The target was a YolD-like protein from Bacillaceae.

Target sequence: MFEPKPVFTTKPVQSQIMPEIIKGMLDSIMDMKRVTKVDYLQTFDISISSNGKNTYINHSQEEPHFRKQLTLTNVNNTFKGTVFIIDDSKTITVMLAEEY

Starting nanobody, numbered sequentially along the chain: EVQLVESGGGLVQPGGSLRLSCAASGFIISDHTISWVRQAPGKGLEWIGRINVDGKPKYNPSLQSLVTISRDNSKNTLYLQMNSLRAEDTATYYCARELDDYFFLYYWGQGTTVTVSS

All structures and binding outcomes here were computational predictions, and none was measured.

The variant D101F+F103W, in the binder's CDR3 loop, was predicted to be advantageous and became the working design. D101 had made no lasting contact, whereas F101 lay against P19 and K23 on a target helix. W103 did what F103 had done, resting on target K5 and P6 and sharing a backbone hydrogen bond with target V7. The new nonpolar contact at 101 was a plausible source of the gain, although this variant did not separate the two changes.

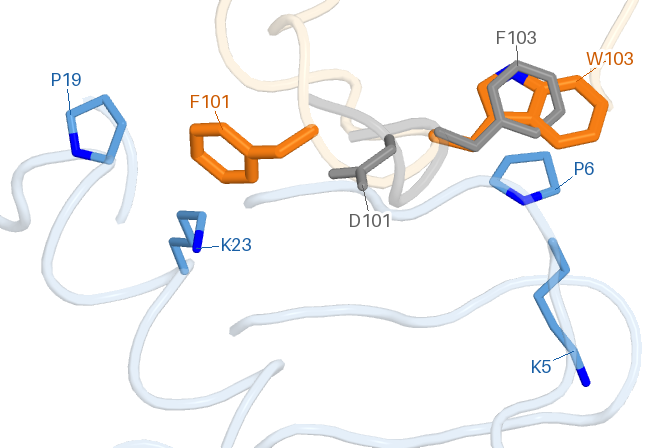
D101F+F103W beside target K5, P6, P19 and K23, with old side chains in gray, new ones in orange and target residues in blue. Only one of the repeated predictions is pictured each time, with dashes for its possible hydrogen bonds; the discussion ignores those that don't recur across predictions.

F101M+W103L was expected to hurt badly. It replaced the aromatic rings that had covered target P19 and K23 on one side and K5 and P6 on the other, and the binder could no longer be placed reliably. Methionine and leucine are also hydrophobic, so ring shape or size may have mattered at one or both positions.

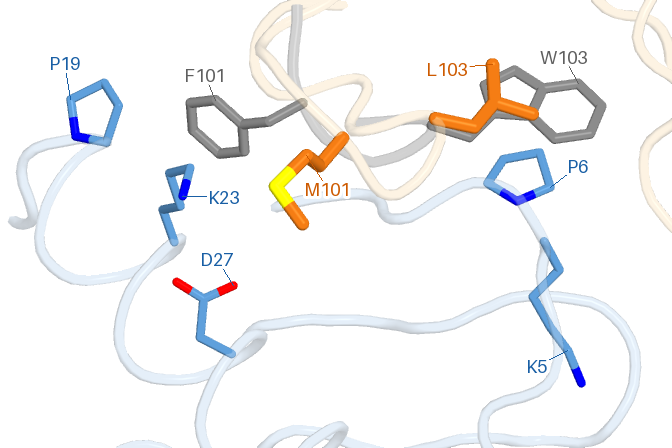
F101M+W103L with target K5, P6, P19, K23 and D27.

For W103E+Y106L, the prediction was severe damage. No dependable binding geometry emerged. In the working design, Y106 had nestled among target T9, Q14, P19 and I22 and hydrogen-bonded to the backbone of Q14 and I17. Leucine lacked its ring and hydroxyl, while glutamate put a charge where W103 had covered target K5 and P6. Either loss could have been responsible.

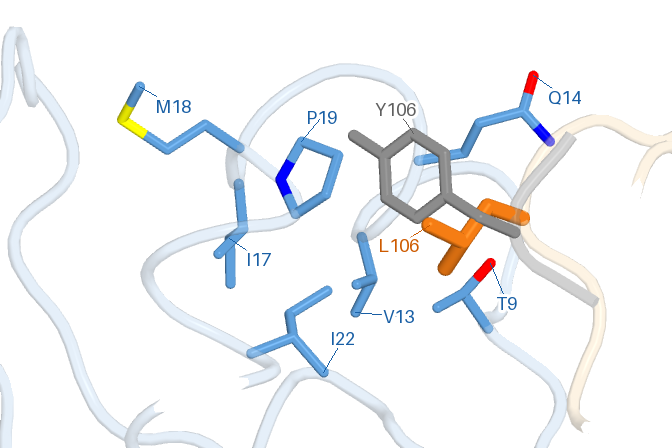
Y106L laid onto the earlier design's pose, among target T9, Q14, I17, P19 and I22.

Y106T alone was expected to hurt. The binder's placement was again uncertain. Threonine kept a hydroxyl but was probably too short to reach the backbone of target Q14 and I17 or to fill the space beside P19 and I22.

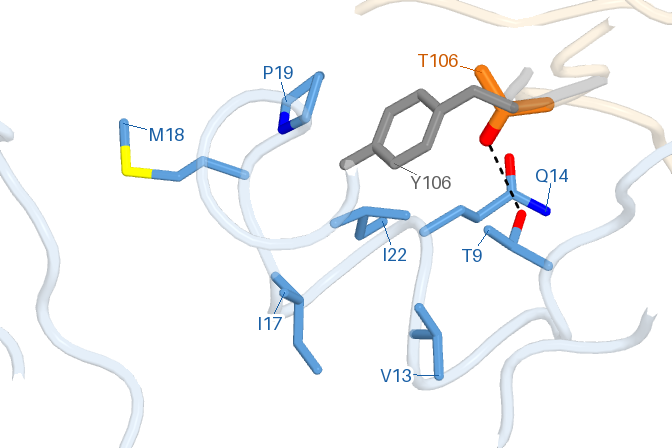
Y106T with target T9, Q14, I17, P19 and I22.

Y102L+L105P was predicted to be highly damaging. The modelled complex was too uncertain to show new contacts. Binder Y102 had leaned on target L26 and M30 and hydrogen-bonded to D27, while binder L105 had touched target F8 and paired with the backbone of V7. Proline has no amide hydrogen and suits strand pairing poorly, though its effect could not be separated from the loss of the tyrosine.

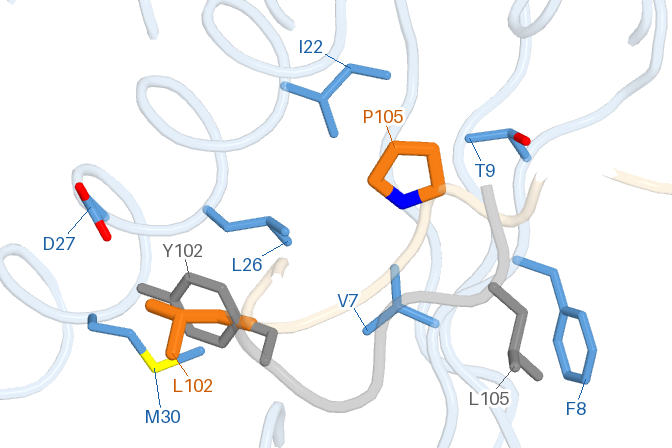
Y102L+L105P laid onto the earlier design's pose, near target V7, F8, L26, D27 and M30.

W103Q was also predicted to be damaging. Q103 preserved the backbone bond to target V7 and the contact with P6, but no longer met K5. A broad indole can lie along the hydrocarbon stem of a lysine, which the smaller, polar glutamine presumably did less well.

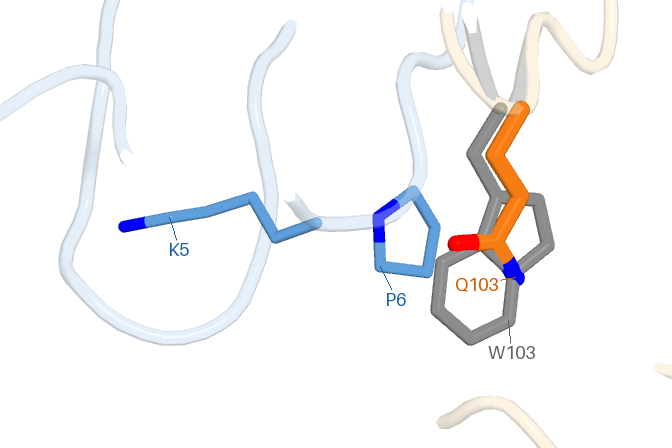
W103Q next to target K5 and P6.

Shortening another CDR3 side chain with L99A was expected to hurt. L99 had rested against target P19, and alanine made no persistent contact. Its single methyl group apparently could not reach the nonpolar proline ring.

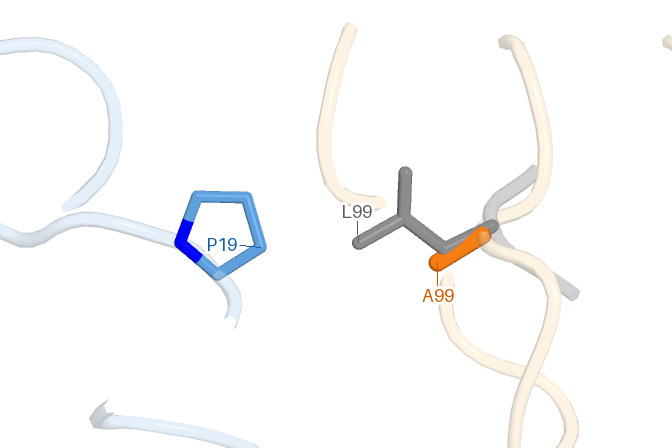
L99A and target P19.

Y102L by itself was predicted to do serious damage. Even with binder L105 intact, no trustworthy arrangement of the complex was found. Leucine offered nonpolar surface for target L26 and M30 but no side-chain hydrogen bond for D27, suggesting that this site favored the ring, the hydroxyl or both.

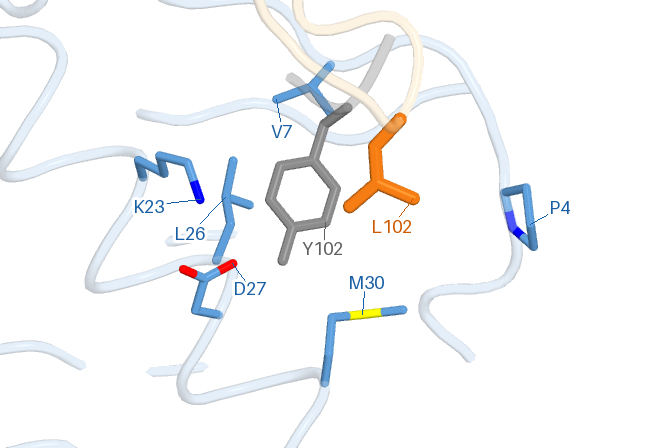
Y102L with target V7, K23, L26, D27 and M30.

F104L, also in CDR3, was expected to help greatly and was carried into the working design. F104 had touched target V7, T9 and I22, and leucine kept only V7 and I22. A lost contact did not by itself explain a gain. One possibility was that phenylalanine had been too bulky for the space between the target's strand and helix.

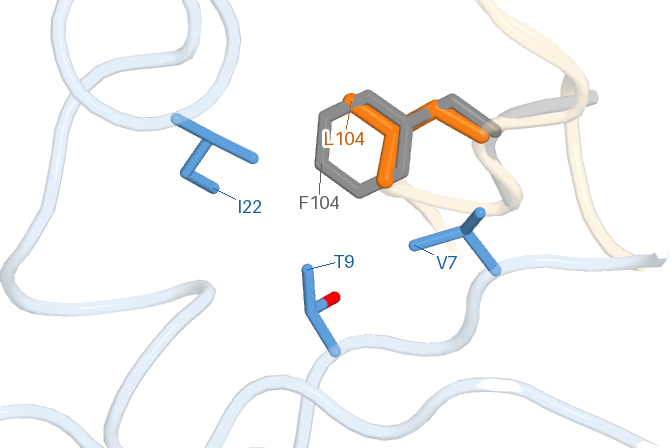
F104L among target V7, T9 and I22.

Heavy damage was predicted for Y102N+L104R. The binder had no well-defined position on the target. Asparagine probably lacked the reach of Y102 across target L26, D27 and M30, and arginine brought a long, charged side chain to a site lined by target V7 and I22. Their individual costs remained unknown.

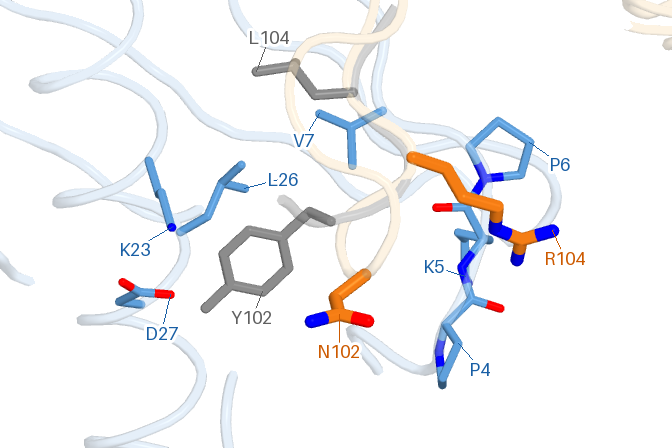
Y102N+L104R near target P6, V7, K23, L26 and D27.

Y102F+Y107L was expected to hurt. F102 still lay across target L26, D27 and M30, but the hydrogen bond to D27 was gone. Binder position 107, in CDR3, only grazed target Q14 with either side chain. The missing hydroxyl at 102 was therefore the likelier cause, although a contribution from Y107L could not be excluded.

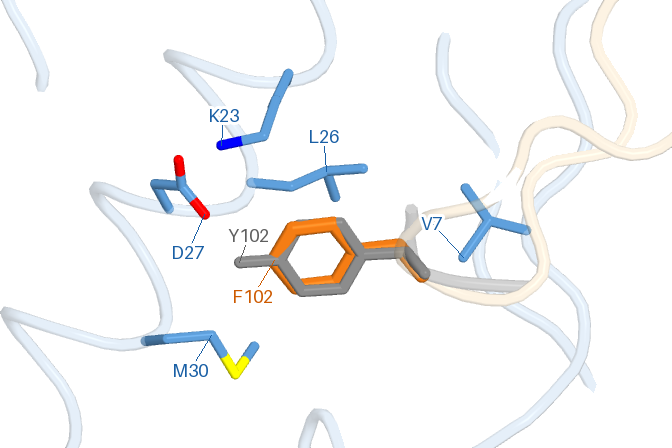
Y102F beside target L26, D27 and M30.

L104T was predicted to be strongly advantageous, and the working design took it on. Threonine touched only target V7, giving up I22, but its neighbors rearranged. Binder F101 left target P19 for I22 and L26, and binder L105 gained a backbone-to-backbone hydrogen bond with target T9. Meanwhile binder Y106 lost its backbone bond to T9, and framework residue W108 lost its contact with target T10. A small, beta-branched residue suits an extended backbone, so threonine may have improved the strand pairing while making room for F101 against the helix.

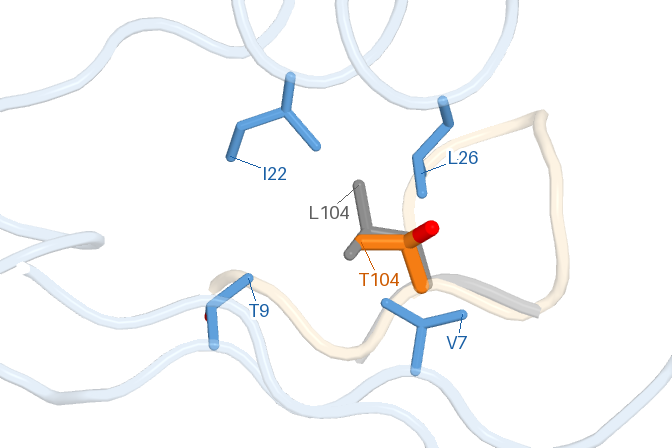
L104T with target V7, T9, I22 and L26.

F101P was expected to hurt substantially. Proline retained the contact with target K23 but not those with I22 and L26, and the backbone bond between binder L105 and target T9 disappeared. Its compact ring probably left the helix's hydrophobic face uncovered, and its rigidity may have distorted the loop.

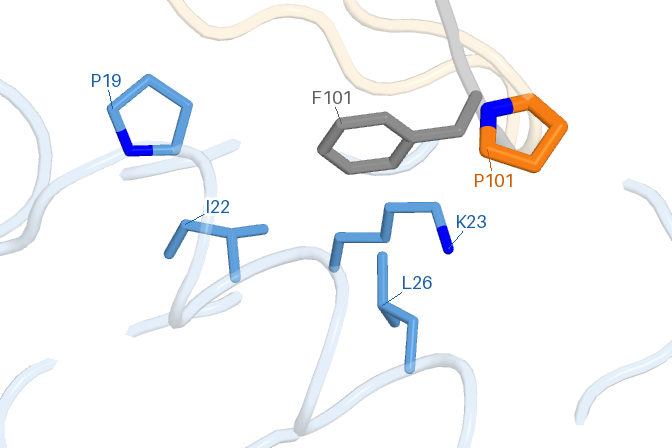
F101P facing target P19, I22, K23 and L26.

L99A, now made in the design carrying T104, was predicted to be very damaging. Position 99 again lost hold of target P19. Binder F101 picked up P19 and binder Y106 regained its backbone bond to target T9, but these did not compensate. The penalty was larger than before, perhaps because L99 mattered more once F101 had shifted away from P19.

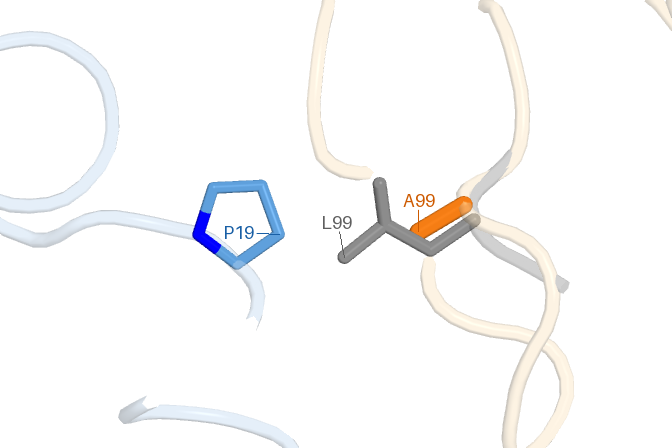
L99A shown with target P19.

The combination L99A+T104L was likewise expected to hurt a great deal. A99 lost target P19, while L104 recovered target I22 alongside V7. Binder F101 moved from target I22 and L26 back to P19, and binder L105 lost its backbone bond with target T9. Binder Y106 regained its bond to T9 and touched target M18. Much of the rearrangement seen with T104 was thus reversed, supporting the idea that the residue at 104 governed where F101 could sit.

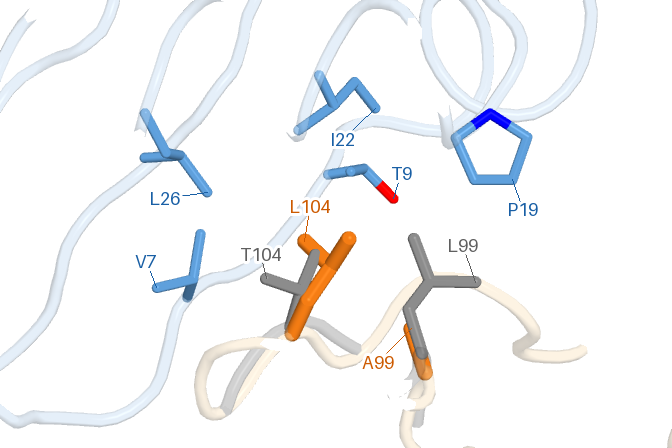
L99A+T104L with target V7, T9, P19, I22 and L26.

N52D, in CDR2, was predicted to be tolerated, with essentially no change, and was not carried forward. Neither asparagine nor aspartate engaged the target consistently, so the added charge probably had little to act on.

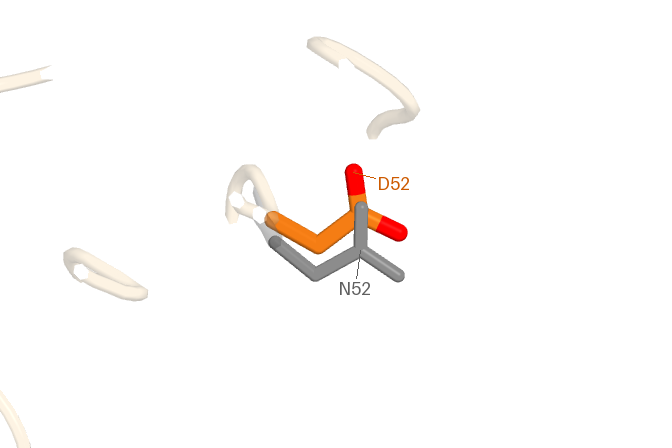
N52D, with no target residue near enough to be drawn.

Restoring the starting residue with F101D was expected to hurt severely. Aspartate still touched target K23 but lost I22 and L26. Any attraction to the lysine apparently could not replace a ring covering those hydrophobic side chains. This single change supported the value of F101 in its own right, at least alongside T104.

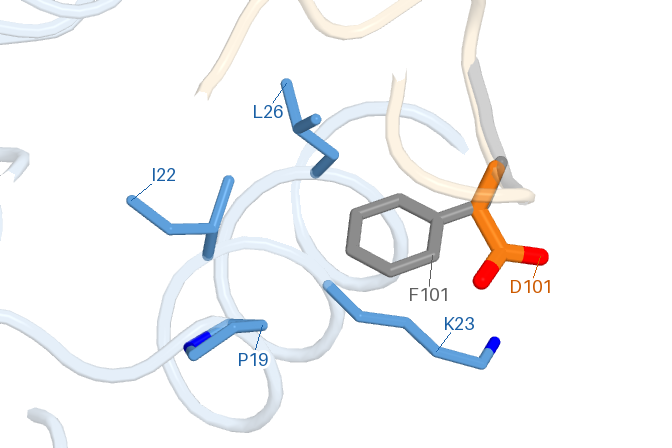
F101D opposite target P19, I22, K23 and L26.

The best design overall carried D101F+F103W+F104T, which together were predicted to be strongly advantageous relative to the start, and its interface was modelled with confidence.

Final sequence: EVQLVESGGGLVQPGGSLRLSCAASGFIISDHTISWVRQAPGKGLEWIGRINVDGKPKYNPSLQSLVTISRDNSKNTLYLQMNSLRAEDTATYYCARELDFYWTLYYWGQGTTVTVSS

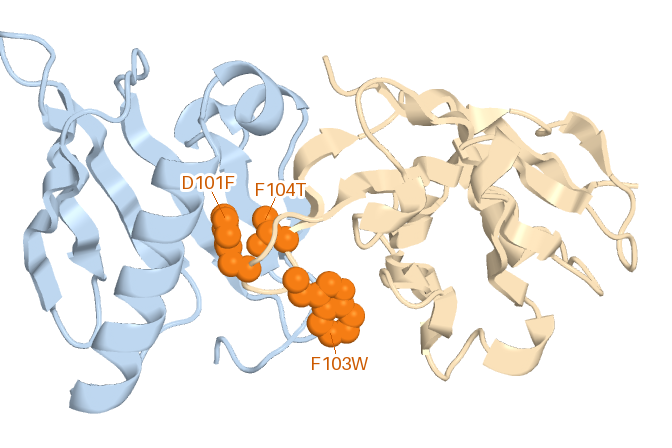
The whole final complex, with the target in pale blue, the binder in pale orange and the side chains that differ from the start as orange spheres.

For this target, the predictions favored a CDR3 that paired with the V7 to T9 strand while covering the nearby helix. The binder's backbone at 103 and 105 supplied the pairing. Binder L105 and framework V37, L45 and W108 gathered around target F8, with W108 also hydrogen-bonding to target T9 and K11. Along the helix, the preferred binder side chains were a leucine at 99 to reach target P19, a phenylalanine at 101 over target I22, K23 and L26, and a tyrosine at 102 to cover target L26 and M30 and bond to D27. A large aromatic at 103 suited target K5 and P6, and tyrosine at 106 combined nonpolar contact with bonds to the backbone of target Q14 and I17. At 104, smaller was favored among the residues compared singly, with threonine ahead of leucine and leucine ahead of phenylalanine. The predictions argued against bulk at 104, shortening 99 and removing the rings at 101, 102, 103 or 106. Proline at 105, charge at 103 or 104 and phenylalanine at 102 also looked unfavorable, though each was tried only together with another change.